Client: The target is a serine/threonine protein phosphatase from Actinomycetota: MPKPAHYAVGDGLLAGAYPGTPEAVVALERDDVTVLVDLTHPSDPLPGYGQWLHGARRVAHPIPDMGTPTAGHVMRILDDIDEARANGGTAYVHCLGGVGRTGTVVGCWLMRHGLDRDDPIARIAELRAGIAGGRPSPETPGQVALVRGWKRNW

The starting binder is: GRERLEALLEELGEDYPEAAEAVKRVLEEARREGGGPEEALRRALEEAERYFEPDSSYAHSVLADILEAYEELN

Consultant: All structures and binding effects here are model predictions, and experiments might show something different.

Client: What happens with E14→K, E53→N and D55→G in the binder?

Consultant: Predicted affinity decreases sharply, and the variant has no reliable placement. In the starting design, E14 on helix 1 grazes target T70, loop residue E53 rests against target P42 and P62, and D55 brushes target R58 and A60. Removing these acids near an arginine may matter, as may a more flexible loop.

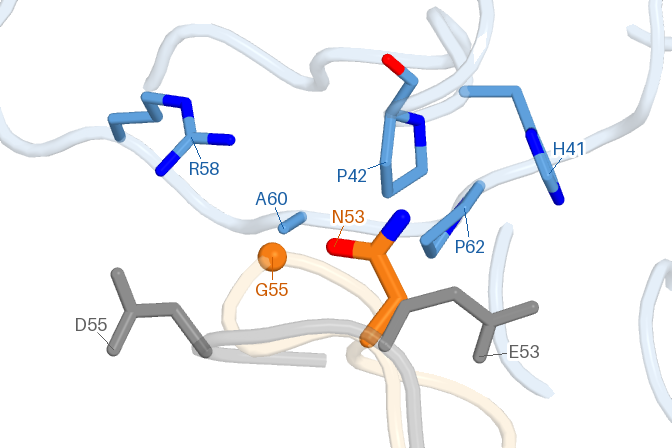
E53→N and D55→G are overlaid on the earlier pose near target P42, R58, A60 and P62, with old side chains gray, new ones orange and target residues blue. Here and below, any dashes link polar atoms that lie close in one sampled model; only those that persist from model to model count as bonds in the text.

Client: How about D15→L, Y58→Q and D65→E?

Consultant: A large loss is predicted, with no dependable pose. Originally, D15 hydrogen-bonds to target T70, while on helix 4, Y58 lies against target H61, H73 and R76, and D65 forms a salt bridge with that arginine. Glutamine lacks tyrosine's broad aromatic face, a plausible cost, though any of these replacements could contribute.

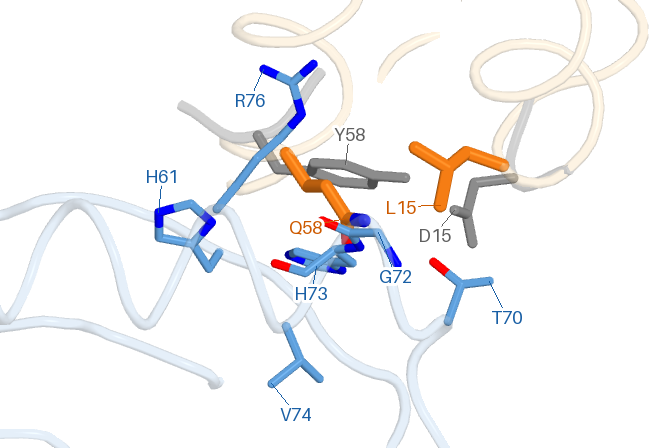
Y58→Q and D15→L are overlaid on the earlier pose near target H61, T70, H73 and R76.

Client: And K24→R, L41→A and V62→I?

Consultant: Predicted binding is improved, so this becomes the working design. Binder positions 24 and 41, on helices 2 and 3, make no lasting target contact before or after. I62 on helix 4 leans on target R76 as valine did, and its extra carbon may fit better there. However, binder S61 loses its backbone hydrogen bond to R76, so the contacts don't clearly explain the gain.

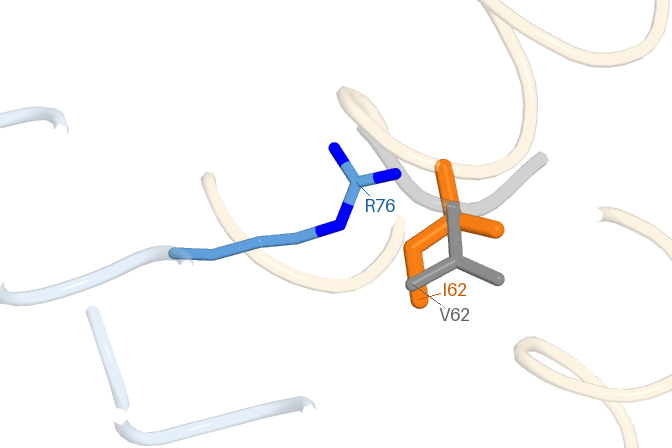
V62→I is shown beside target R76.

Client: What do D15→E and S56→Y do?

Consultant: This variant is expected to be a much weaker binder, and its position is uncertain. D15 hydrogen-bonds to target T70 in the working design, and the small loop residue S56 sits against target P62. A longer acid might misalign that bond, or tyrosine might crowd the proline.

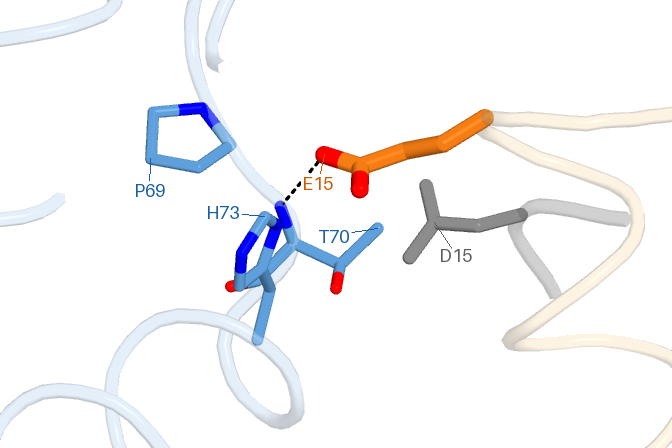
D15→E is shown near target P69, T70 and H73.

Client: What about S56→D with E71→R?

Consultant: The pair is predicted to be very harmful, leaving no trustworthy pose. Aspartate would put a charge where serine meets the nonpolar ring of target P62. That seems the likelier cause, since binder E71 on helix 4 has no regular target contact, but neither replacement appears alone.

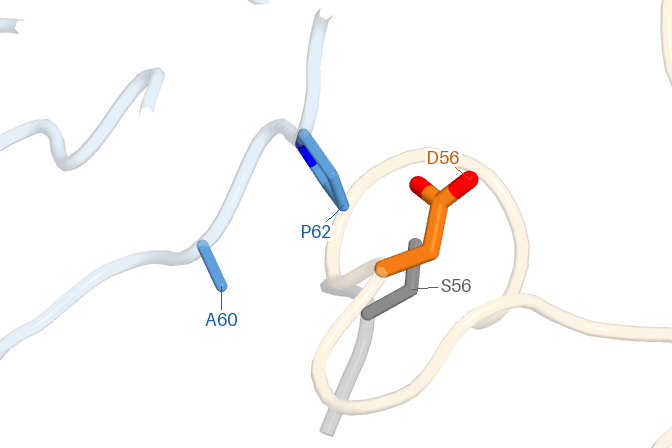
S56→D is overlaid on the earlier pose beside target A60 and P62.

Client: Suppose the replacements are E53→D and L67→F?

Consultant: Predicted affinity falls steeply, without a credible complex. Aspartate keeps the charge of E53 but shortens the side chain that reaches target P42 and P62. Binder L67 on helix 4 makes no consistent target contact, so phenylalanine there might act through the binder's own fold.

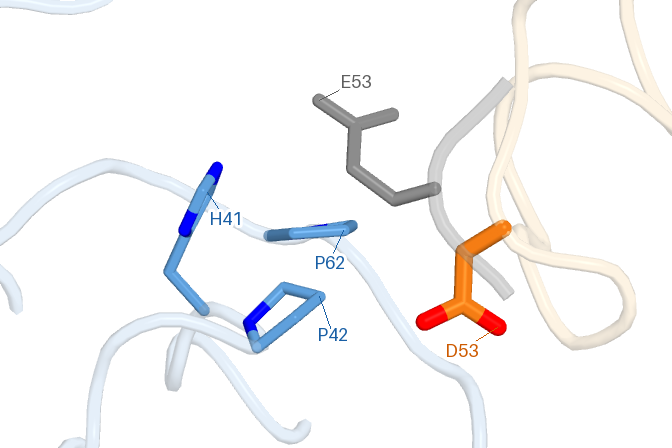
E53→D is overlaid on the earlier pose near target H41, P42 and P62.

Client: How do D15→V and L27→F fare?

Consultant: They bring a large predicted gain, and both enter the working design. The binder shifts on the target. Where D15 bonded to target T70, V15 presses against target P62 and makes a backbone hydrogen bond to target H41. Binder E11 gains contact with target T70 and H73, and binder Y16 with H41, while binder E53 and S56 leave the prolines.

A compact nonpolar side chain plausibly suits P62. Still, F27 on helix 2 may share the credit, although, like the leucine, it has no persistent target contact.

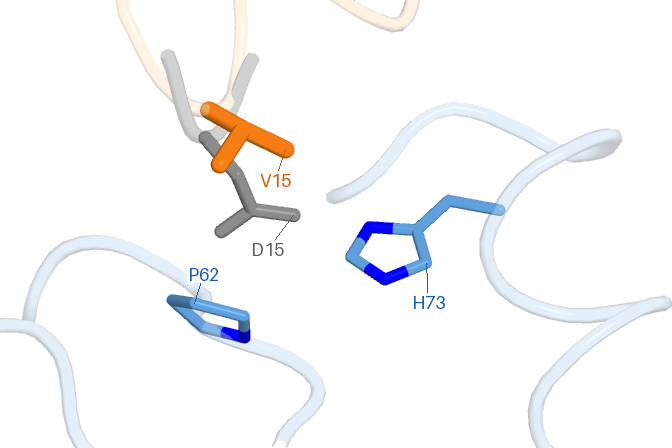
D15→V is shown near target P62 and H73, with the old binder overlaid on the new pose.

Client: What follows from Y16→T and Y58→W?

Consultant: Predicted binding is greatly reduced, and no pose is convincing. In the working design, loop residue Y16 covers target H41 and P42, while Y58 nestles among target H61, P62, H73 and R76. Threonine may be too small for the former site, or tryptophan too bulky for the latter.

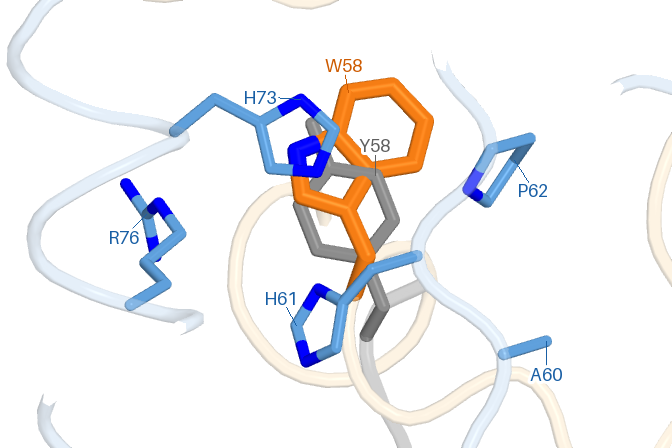
Y58→W is shown among target H61, P62, H73 and R76.

Client: And E11→Q, E53→Y and S61→E?

Consultant: The prediction is a heavy loss, with the placement unresolved. In the shifted pose, E11 on helix 1 forms a salt bridge with target R76, and E53 forms one with target R58. Neutral side chains can preserve neither. Binder S61 on helix 4 hydrogen-bonds to R76, and glutamate may be too long there.

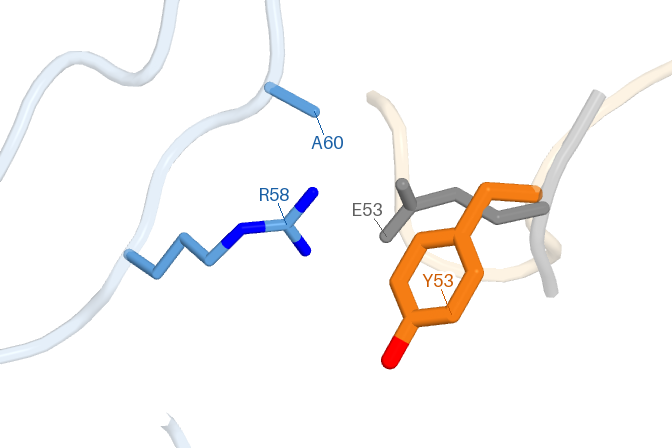
E53→Y is overlaid on the earlier pose beside target R58 and A60.

Client: What is the effect of E14→D and E53→M?

Consultant: A far weaker binder is expected, with no reliable pose. E14 rests on target T70 in the working design, and aspartate would hold the charge closer to the helix. Methionine roughly keeps the length of E53 but cannot form its salt bridge with target R58. Either could be responsible.

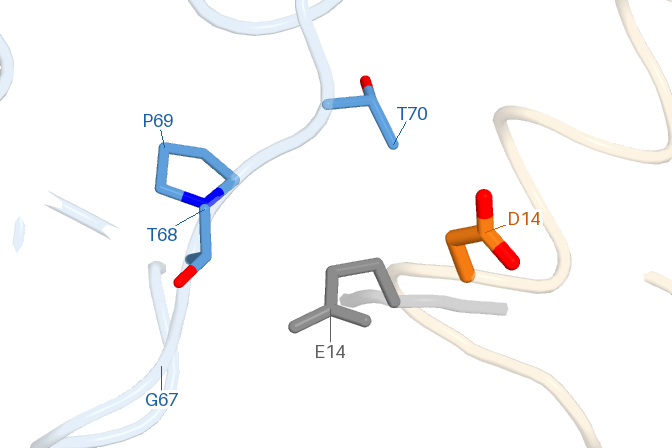
E14→D is shown beside target G67, T68, P69 and T70.

Client: How does E14→S with I62→L compare?

Consultant: Predicted affinity increases, and both replacements are carried forward. S14 only skims target P64 and T70, whereas glutamate lay against T70. Binder L62 keeps isoleucine's contact with target R76. Leucine generally favors helices, and a small neutral residue may sit more easily at position 14, but the contacts alone don't account for the improvement.

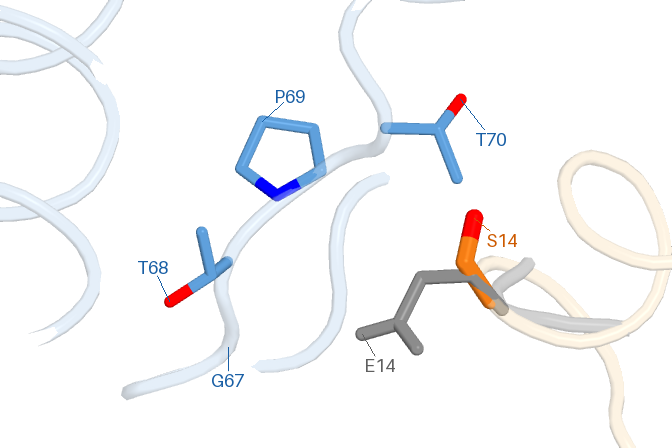
E14→S is shown beside target G67, T68, P69 and T70.

Client: What about E11→L and Y16→A?

Consultant: Together they are predicted to be highly harmful, and the binder has no settled position. E11 lies along target T70, H73 and R76; leucine could offer nonpolar contact but no salt bridge to the arginine. Alanine removes the ring that covers target H41 and P42.

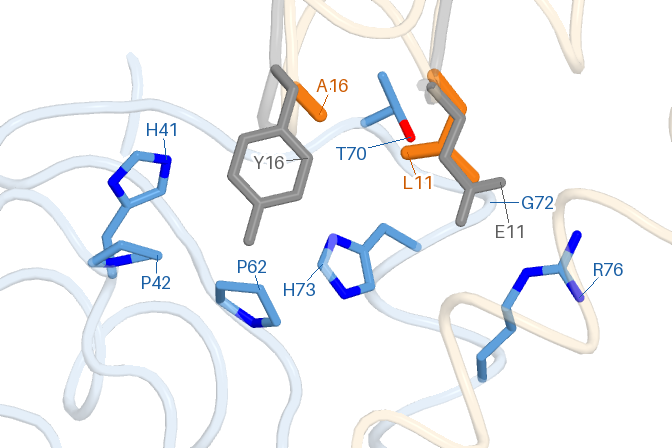
E11→L and Y16→A are overlaid on the earlier pose near target H41, P42, T70, H73 and R76.

Client: And Y16→F with E53→H?

Consultant: Predicted binding is reduced. F16 still lies against target H41 and P42, suggesting that the ring supplies much of that contact. H53 loses the salt bridge to target R58 and finds no regular partner. That is the more visible explanation, though tyrosine's missing hydroxyl could also count.

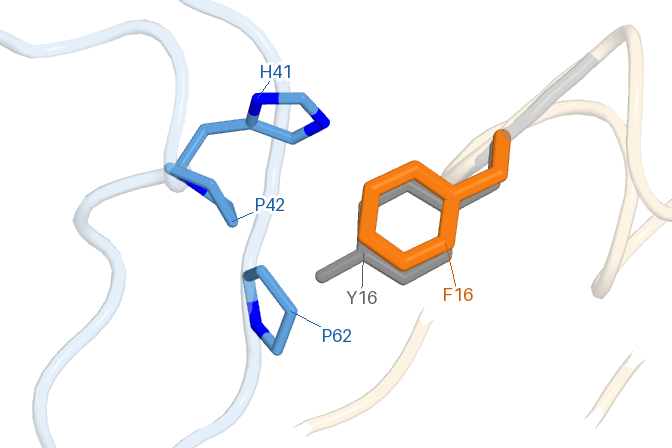
Y16→F is shown near target H41, P42 and P62.

Client: What do E10→T and S56→Y give?

Consultant: A large predicted loss, with no dependable complex. In the working design, E10 on helix 1 just brushes target T70, and S56 just brushes target A60. Such light contacts explain little. Tyrosine may lack room in the loop, or threonine may weaken the helix.

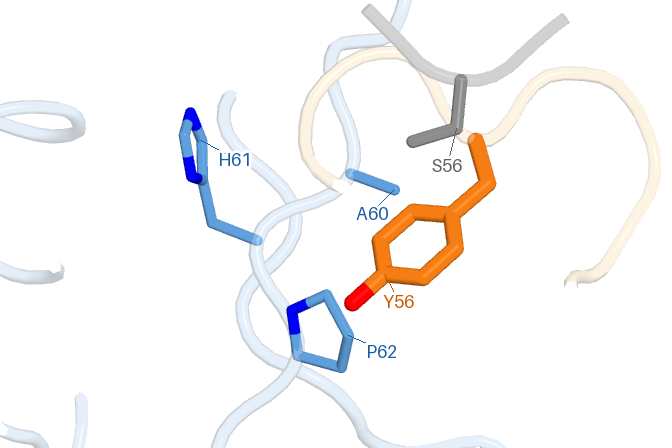
S56→Y is shown near target A60, H61 and P62.

Client: How about V15→Y and F27→L?

Consultant: Predicted affinity decreases greatly, and the pose shifts. Y15 gives up valine's contacts with target H41 and P62, instead lying against target T70 and H73 and hydrogen-bonding to H73 and the T70 backbone. Position 27 still has no stable target contact. Binder E53 returns to the target prolines and binder D55 pairs with target R58, but binder E11 loses its close fit against H73 and R76, and binder Y16 leaves H41. The new bonds apparently don't make up for the lost arrangement.

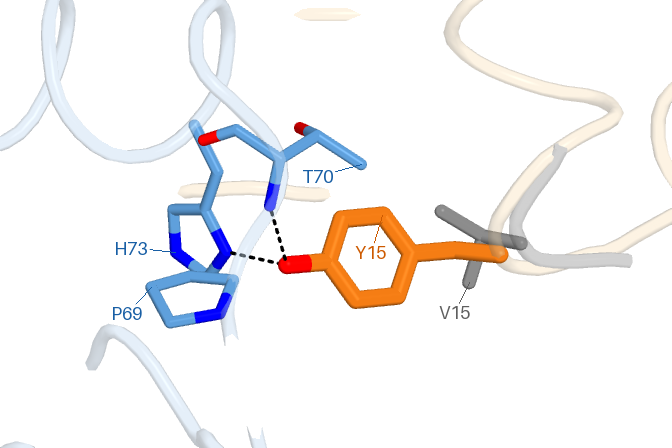
V15→Y is shown near target P69, T70 and H73, with the old binder overlaid on the new pose.

Client: And S14→D, Y58→R and L62→F?

Consultant: This variant is expected to bind much more weakly, and its placement is doubtful. Aspartate adds charge where S14 skims target P64 and T70. Arginine replaces the ring among target H61, P62, H73 and R76, and could repel R76. Phenylalanine may crowd leucine's place against that same arginine.

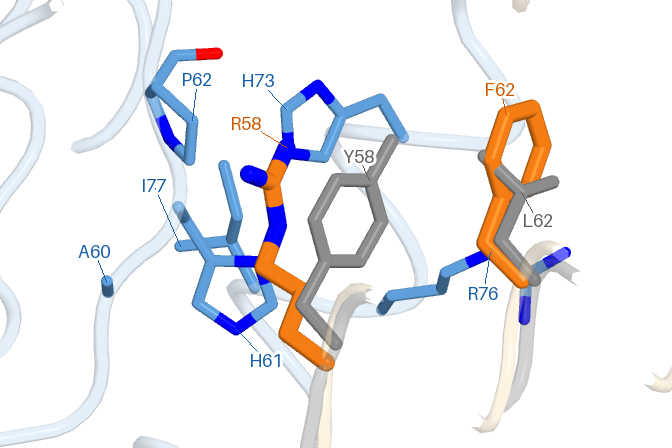
Y58→R and L62→F are overlaid on the earlier pose near target H61, P62, H73 and R76.

Client: Which design comes out best overall?

Consultant: The working design, carrying E14→S, D15→V, K24→R, L27→F, L41→A and V62→L, is expected to be a far stronger binder than the start, with a confidently modelled interface.

Its sequence is: GRERLEALLEELGSVYPEAAEAVRRVFEEARREGGGPEEAARRALEEAERYFEPDSSYAHSLLADILEAYEELN

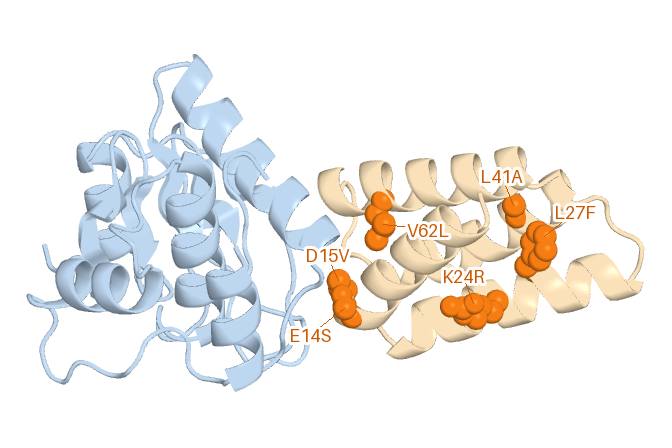
The final complex shows the target in pale blue, the binder in pale orange and side chains that differ from the start as orange spheres.

Client: What does this target want from a binder?

Consultant: The predictions favor surrounding target R76 with acids at binder positions 11 and 65, a small hydrogen-bonding serine at 61 and an aliphatic residue such as leucine at 62. Binder Y58 supplies an aromatic face to target H61, P62, H73 and R76. Nearby, they favor compact valine at 15 against target P62, tyrosine at 16 over target H41 and P42, and glutamate at 53 to reach target R58.

They argue against replacing E11, E53 or Y58, removing the ring at 16, placing bulky rings at 15, 56 or 62, and using aspartate or lysine at 14. Because every variant combines replacements, these preferences for individual positions remain inferences.